# Designing a minibinder for a CrpP-related protein

The target is a CrpP-related protein from Pseudorhizobium, or possibly one domain of it.

Target sequence: MVARTLESTNKTDRPVAYTLLEMLLTYQDEGMIARSRGFGFDTNPFLVKERLPQTTGEPVGDWRQKAEAWLFGWLLENAWTTEFD

Starting binder: SKKLIKKLAKNFKKIMAELQPSKPSIIASLFLLRRMFERAGEENPDEYIIEFLEDKIEEAEENSEEYSEEYIEDLKEILKEMKEEEEEEEEEED

Co-folded model of the target and the binder:
Amino acid sequence: MVARTLESTNKTDRPVAYTLLEMLLTYQDEGMIARSRGFGFDTNPFLVKERLPQTTGEPVGDWRQKAEAWLFGWLLENAWTTEFD
Amino acid sequence: SKKLIKKLAKNFKKIMAELQPSKPSIIASLFLLRRMFERAGEENPDEYIIEFLEDKIEEAEENSEEYSEEYIEDLKEILKEMKEEEEEEEEEED
């Protein structure tokens, strides 16, 4: 049921029961892609001023989870990349 | 390749020990690790992850001063859930 609802309403902006997990997976993907394109971890999009919790009002813990998810993806792709020399 | 899988697991362990994140973040990171294992050619990524969790829990309990009780408990819950999923899949083959 939830999966069907997600598929039919994935273009709406307000998923009610959508999991933190899906969001974290998305940001991990973004970190991996950034690394594969040669960007440094300092390009983490959650570190820009417009996204900092003091600017957005977001709880620090929620922001940290997102920033860390991106970094996780970047770091693991980096490990992958450096193994192939 | 086994060399790449070991390197990924080693890096993952280091990151997780540093962050000791909440349960949703642990789960997301394990999904990422599974994907990287699959990409590296591991035929049984879930079995590798289960073994990884078992080893990590054992290490964390031996070094309990370095890990929060909540983190260790979250790892145990995740391991239990993964093992239950494997048992359910076996029942459905009949």
């Amino acid at each position: 049921m939830v999966a069907r609802t997600l598929e039919s309403t994935n273009k709406t902006d307000r998923p009610v029961a959508y999991t933190l997990l899906e969001m974290l997976l998305t940001y991990q993907d973004e970190g991996m892609i950034a690394r594969s394109r040669g960007f440094g971890f300092d390009t983490n999009p959650f570190l820009v001023k417009e996204r900092l919790p003091q600017t957005t009002g977001e709880p620090v813990g929620d922001w940290r989870q997102k920033a860390e998810a991106w970094l996780f993806g970047w770091l693991l792709e980096n490990a992958w990349t450096t193994e192939f020399d | 390749s086994k060399k790449l899988i070991k390197k990924l697991a080693k890096n993952f362990k280091k990151i997780m020990a540093e962050l000791q994140p909440s349960k949703p973040s642990i789960i997301a990171s394990l999904f990422l690790l599974r994907r990287m294992f699959e990409r590296a050619g591991e035929e049984n990524p879930d079995e590798y992850i289960i073994e990884f969790l078992e080893d990590k829990i054992e290490e964390a309990e031996e070094n309990s001063e370095e890990y929060s009780e909540e983190y260790i408990e979250d790892l145990k819950e995740i391991l239990k859930e993964m093992k239950e999923e494997e048992e359910e899949e076996e029942e459905e083959e009949d």

All structures and outcomes here are computed predictions, with nothing measured in a lab.

## 1. N11Q+P24A+M36Q+A40L

Problem: Binder N11 touches target A79, P24 touches target L20, and M36 and A40 meet target W80, with M36 also on target L76. What do these swaps do?

Solution: Predicted binding is far weaker, so the start remains the working design. The mutant cannot be placed reliably. Putting polar glutamine against a hydrophobic patch may contribute.

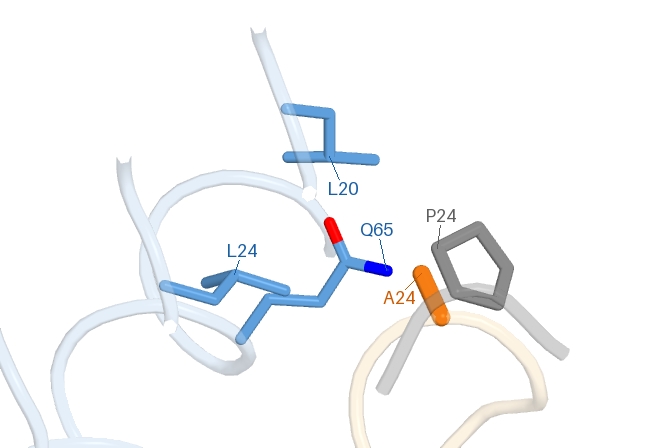
P24A near target L20, L24 and Q65, with the old side chain gray, the new one orange and target residues blue. Only one of the repeated predictions is pictured each time, with dashes for its possible hydrogen bonds; the text follows the consensus of the predictions, so the two can differ.

## 2. L8F+I27S+A28K

Problem: Binder L8 rests on target W80, I27 on target L21, and A28 on target L24 and L25. How does this mutant fare?

Solution: It is predicted to bind much more weakly, with no dependable pose. A long, charged lysine plausibly fits poorly against the target's leucines.

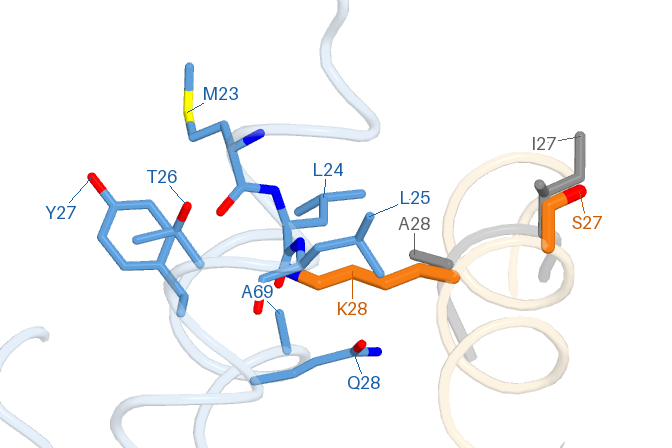
A28K and I27S laid onto the earlier pose, near target L24, L25 and Q28.

## 3. N11Q+I27V+A28K

Problem: Binder N11 meets target A79, while I27 and A28 cover target L21, L24 and L25. What if A28K comes with two conservative swaps?

Solution: Again predicted binding is far weaker and the placement uncertain. Suspicion falls on the shared lysine, though it is not tested alone.

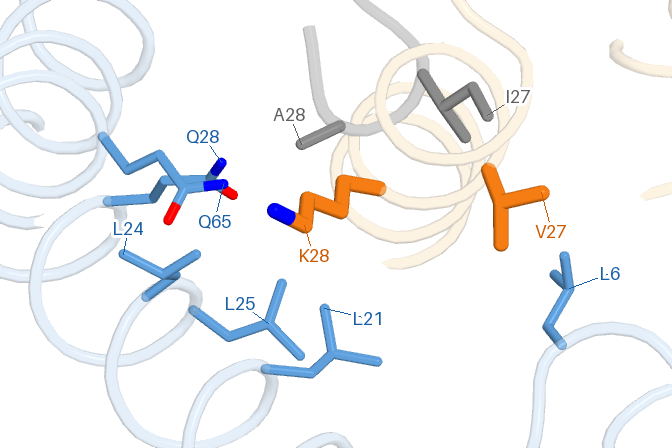
A28K and I27V near target L21, L24 and L25.

## 4. L19E+I27L+F31R+L32Y

Problem: Binder L19 touches target E68, I27 and F31 share target L21, and L32 meets target Q28, M32, F72 and L76. What follows from replacing them?

Solution: Much weaker predicted binding follows, without a trustworthy pose. Glutamate may repel target E68, and arginine may suit the leucine surface poorly.

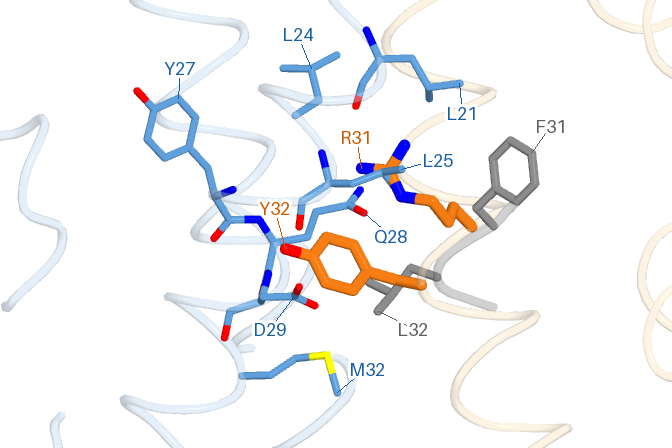
L32Y and F31R laid onto the earlier pose, near target L21, L25, Q28 and M32.

## 5. I15V+S25V+E38K

Problem: Binder I15 lies against target F72 and L75, S25 hydrogen-bonds to target Q65, and E38 has no steady partner. What changes?

Solution: Predicted binding is stronger, and this becomes the working design. V15 adds target L76, V25 nestles against target Q65 and E68, and K38 stays unengaged. The valines probably improve the fit, although their effects cannot be separated.

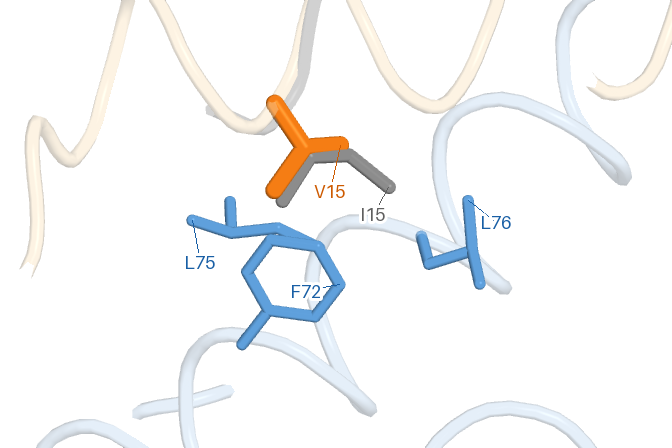
I15V near target F72, L75 and L76, with the old binder laid onto the new pose.

## 6. V15Y+E18R+L32V

Problem: Binder V15 covers target F72, L75 and L76, E18 touches target L75, and L32 meets target Q28 and M32. How do the replacements compare?

Solution: They leave predicted binding far weaker. Y15 loses target L76, V32 picks it up, and R18 disengages. Tyrosine may be too bulky for the valine's place.

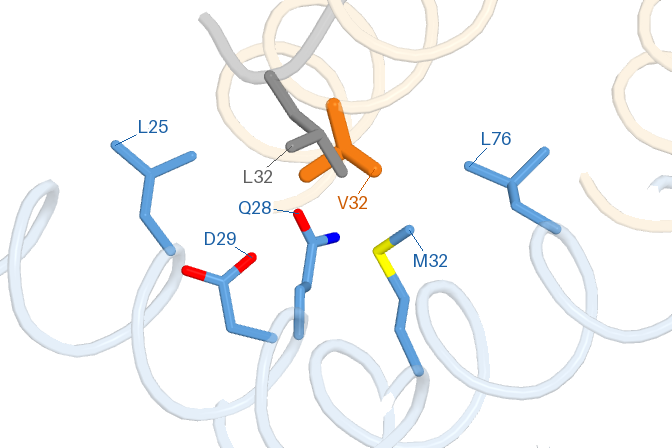
L32V near target Q28, M32 and L76.

## 7. L8M+S29Y+M36W+M82W

Problem: Binder L8 touches target W80, S29 hydrogen-bonds to target Q28 and touches target F72, and M36 meets target M32 and L76. Binder M82 lacks a steady contact. What do these replacements bring?

Solution: Modelled binding becomes much weaker, and no reliable pose emerges. Large rings at binder positions 29 and 36 may crowd the interface.

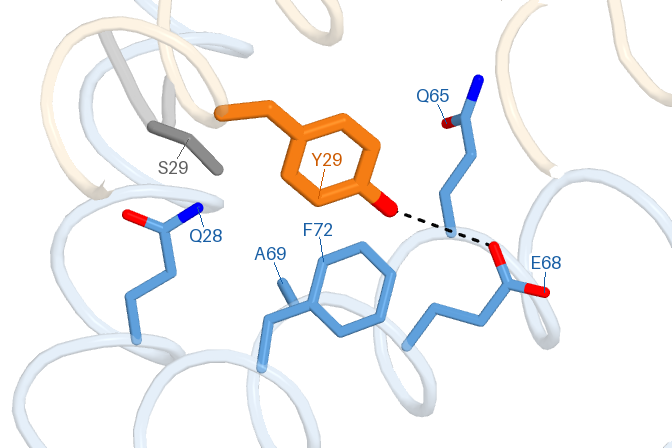
S29Y near target Q28, A69 and F72.

## 8. P21N+R35K+E85H+E89D

Problem: Binder P21 grazes target E68, R35 forms a salt bridge with target D29, and E85 and E89 have no steady partners. What is the effect?

Solution: Predicted binding is far weaker. K35 keeps the bridge and H85 reaches target M1, while binder N11 and S22 lose hydrogen bonds to target E83 and E68. Removing proline might loosen the binder's loop, but the contacts identify no clear cause.

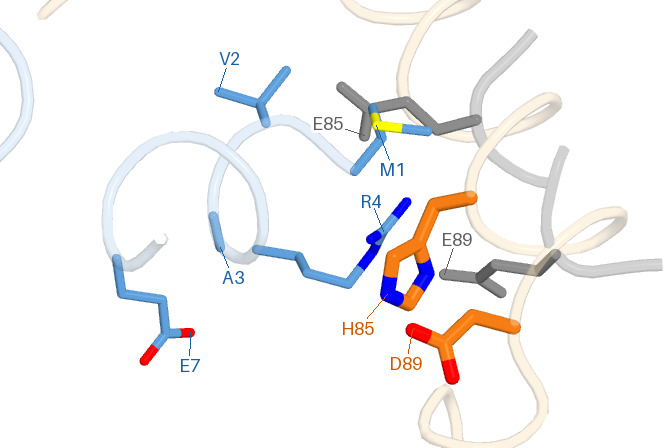
E85H and E89D near target M1 and R4.

## 9. N11V

Problem: Binder N11 touches target A79 and hydrogen-bonds to target E83. What does valine do here?

Solution: This single swap makes predicted binding stronger and joins the working design. V11 sits against target L76, A79 and W80, suggesting that hydrophobic packing here is worth more than the hydrogen bond.

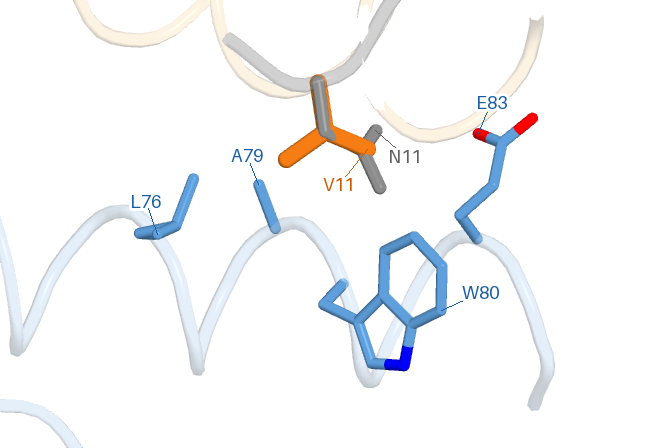
N11V near target L76, A79, W80 and E83.

## 10. I27A

Problem: Binder I27 now only brushes target V2 and L21. Does shortening it matter?

Solution: Predicted binding is about the same, and the working design keeps I27. Alanine makes no steady contact, so this position seems to contribute little.

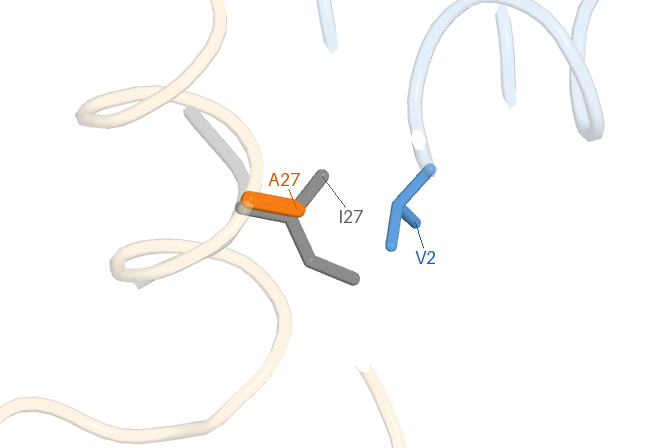
I27A near target V2.

## 11. S22A+A28L+D46E+E85Y

Problem: Binder S22 hydrogen-bonds to target E68, A28 skims target L21, L24, L25 and Q28, and D46 and E85 touch target M1. How does this mutant compare?

Solution: Its predicted binding is much weaker. L28 presses against the three target leucines, but A22 loses the bonds to target E68, and E46 leaves target M1. Lost loop anchoring or crowding by leucine could be responsible.

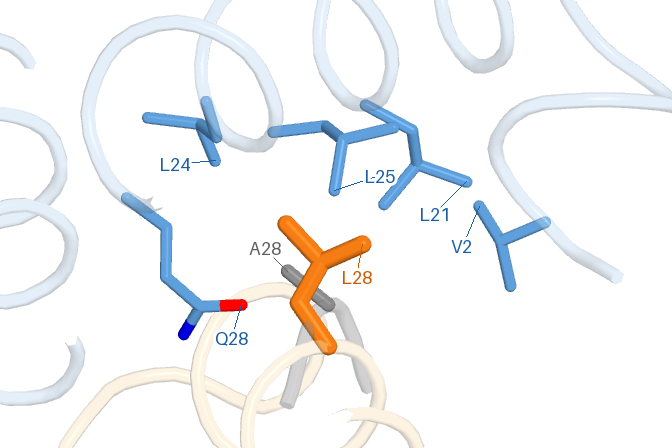
A28L near target L21, L24, L25 and Q28.

## 12. V11A+A28S+F31M+R34A

Problem: Binder V11 meets target L76, A79 and W80, and F31 meets target A3 and L21. A28 skims the target's leucines, and R34 grazes target M1. What results?

Solution: Weaker binding is predicted. S28 hydrogen-bonds to target Q28 and M31 touches target E7, L21 and L25, but A11 scarcely reaches its patch. Losing the valine's packing is a likely cost.

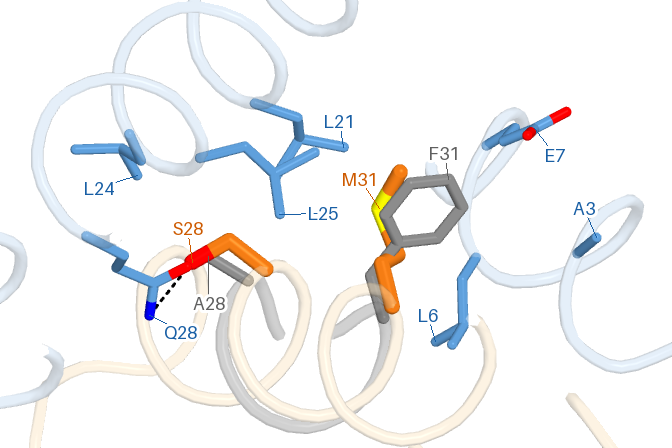
F31M and A28S near target E7, L21, L25 and Q28.

## 13. A28S

Problem: Binder A28 lightly touches target L21, L24, L25 and Q28. What does serine do alone?

Solution: Predicted binding hardly moves, and the working design stays. S28 contacts target L24 and L25 and hydrogen-bonds to target Q28. The previous mutant's loss therefore probably comes from its other swaps.

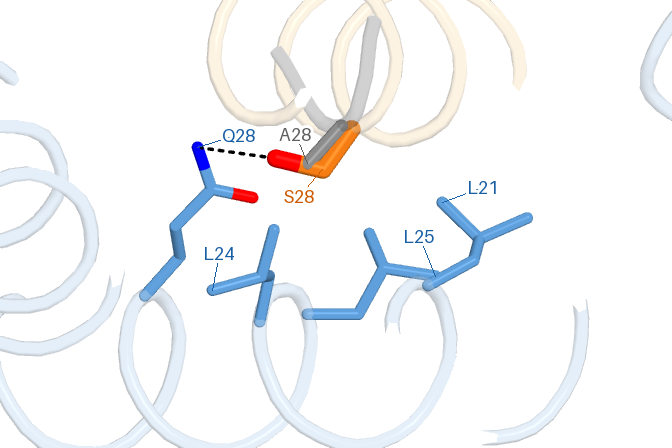
A28S near target L24, L25 and Q28.

## 14. P24N+A28S+R39K+A40M

Problem: Binder P24 rests on target L20 and Q65, A28 skims the target's leucines, and R39 and A40 now lack steady contacts. What does this combination do?

Solution: It gives stronger predicted binding and becomes the working design. N24 and S28 hydrogen-bond to target Q65 and Q28 respectively, M40 reaches target W80, and K39 remains free. Since A28S alone is neutral, N24 and M40 are plausible contributors.

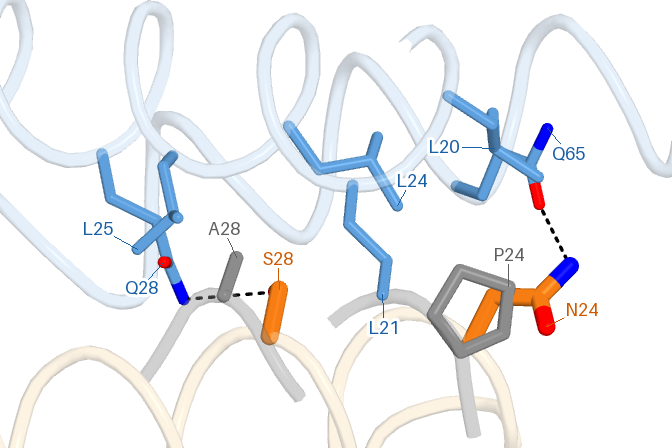
A28S and P24N near target L20, L24, Q28 and Q65.

## 15. K7Y+S22N+I27L+M36Y

Problem: Binder K7 hydrogen-bonds to the target's W80 backbone and pairs with target D85. S22 bonds to target E68, I27 brushes target L21, and M36 touches target L76. What happens on swapping them?

Solution: Predicted binding is weaker. N22 bonds to target Q65 and L27 settles on target L21, but Y7 loses both polar links and Y36 leaves target L76. Those losses may outweigh the gains.

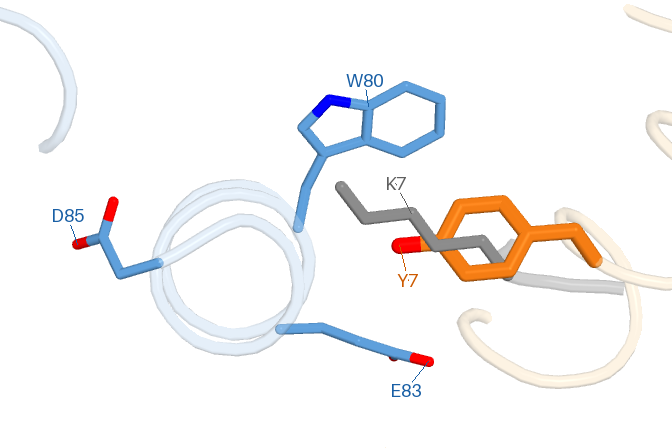
K7Y near target W80, E83 and D85.

## 16. M36L

Problem: Binder M36 lies against target L76. How does leucine compare?

Solution: Predicted binding is essentially unchanged, and M36 stays. Leucine only grazes target L76, suggesting that close packing here is dispensable.

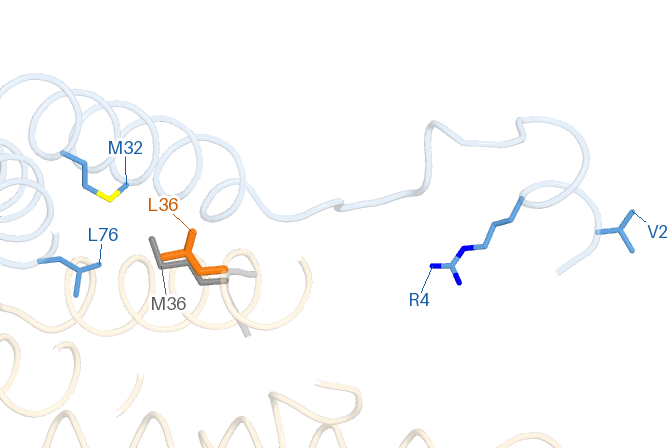
M36L near target M32 and L76.

## 17. K10P+M16G+N24D

Problem: Binder K10 forms a salt bridge with target E83, M16 touches target F72, and N24 meets target L20 and Q65. Where do these swaps lead?

Solution: They lead to far weaker predicted binding. D24 keeps the hydrogen bond to target Q65, but P10 loses the bridge and G16 hardly reaches target F72. Proline and glycine probably also destabilize the binder's first helix.

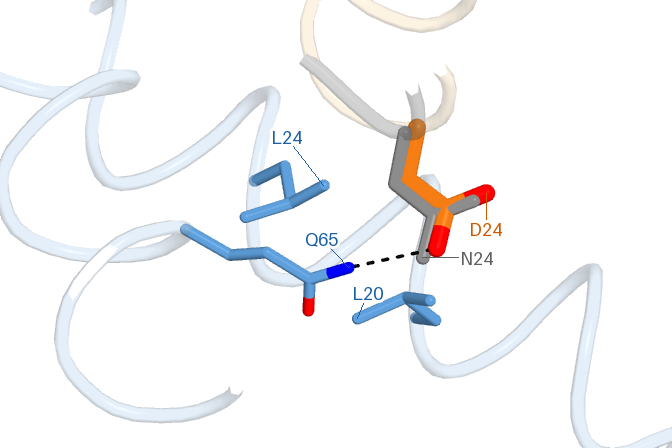
N24D near target L20, L24 and Q65.

## 18. V15N+L32M+M36Y+K39N

Problem: Binder V15 covers target F72, L75 and L76, L32 meets target Q28 and M32, M36 touches target L76, and K39 is free. How does this mutant do?

Solution: Binding is predicted to be much weaker. Binder M32 adds target L25, but N15 loses target L76 and Y36 only brushes it. Polar asparagine likely suits this hydrophobic patch poorly.

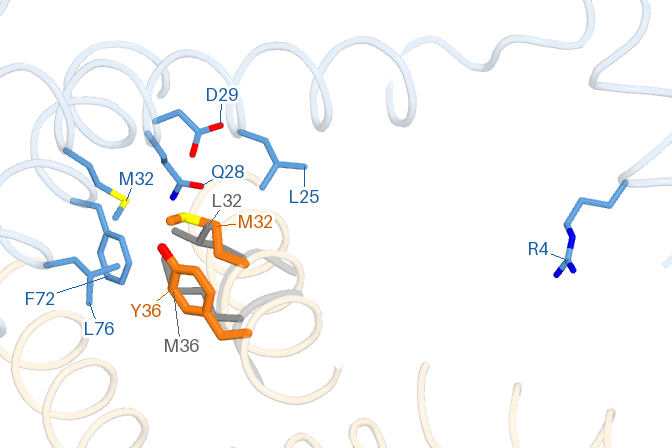
L32M and M36Y near target L25, Q28, M32 and L76.

## What this target wants

The best design is mutant 14, which carries N11V+I15V+P24N+S25V+A28S+E38K+R39K+A40M and has far stronger predicted binding than the start.

Final binder: SKKLIKKLAKVFKKVMAELQPSKNVIISSLFLLRRMFKKMGEENPDEYIIEFLEDKIEEAEENSEEYSEEYIEDLKEILKEMKEEEEEEEEEED

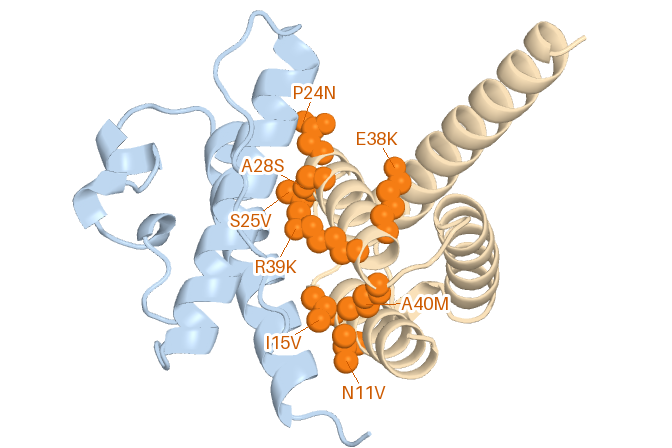
The final complex, with the target pale blue, the binder pale orange and side chains that differ from the start as orange spheres.

The predictions favor hydrophobic cover for target F72, L75, L76, A79 and W80, supplied by valines at binder positions 11 and 15 alongside L4, F12, M16, L19 and M40. Only V11 shows a benefit in isolation. Binder F31 covers target L21 and L25, L32 meets target Q28 and M32, and V25 meets target Q65 and E68.

Around this core, the favored design has polar partners: binder K7, K10 and R35 pair with target D85, E83 and D29 respectively. Short side chains supply hydrogen bonds, from S22 to target E68, N24 to target Q65, and S28 and S29 to target Q28. Binder position 27 tolerates alanine, and 36 tolerates leucine.

On the evidence of combined swaps only, the predictions disfavor large side chains at binder positions 28 and 29, aromatic rings at 36, tyrosine or asparagine at 15, loss of the polar links at 7 and 22, and proline or glycine within the first helix.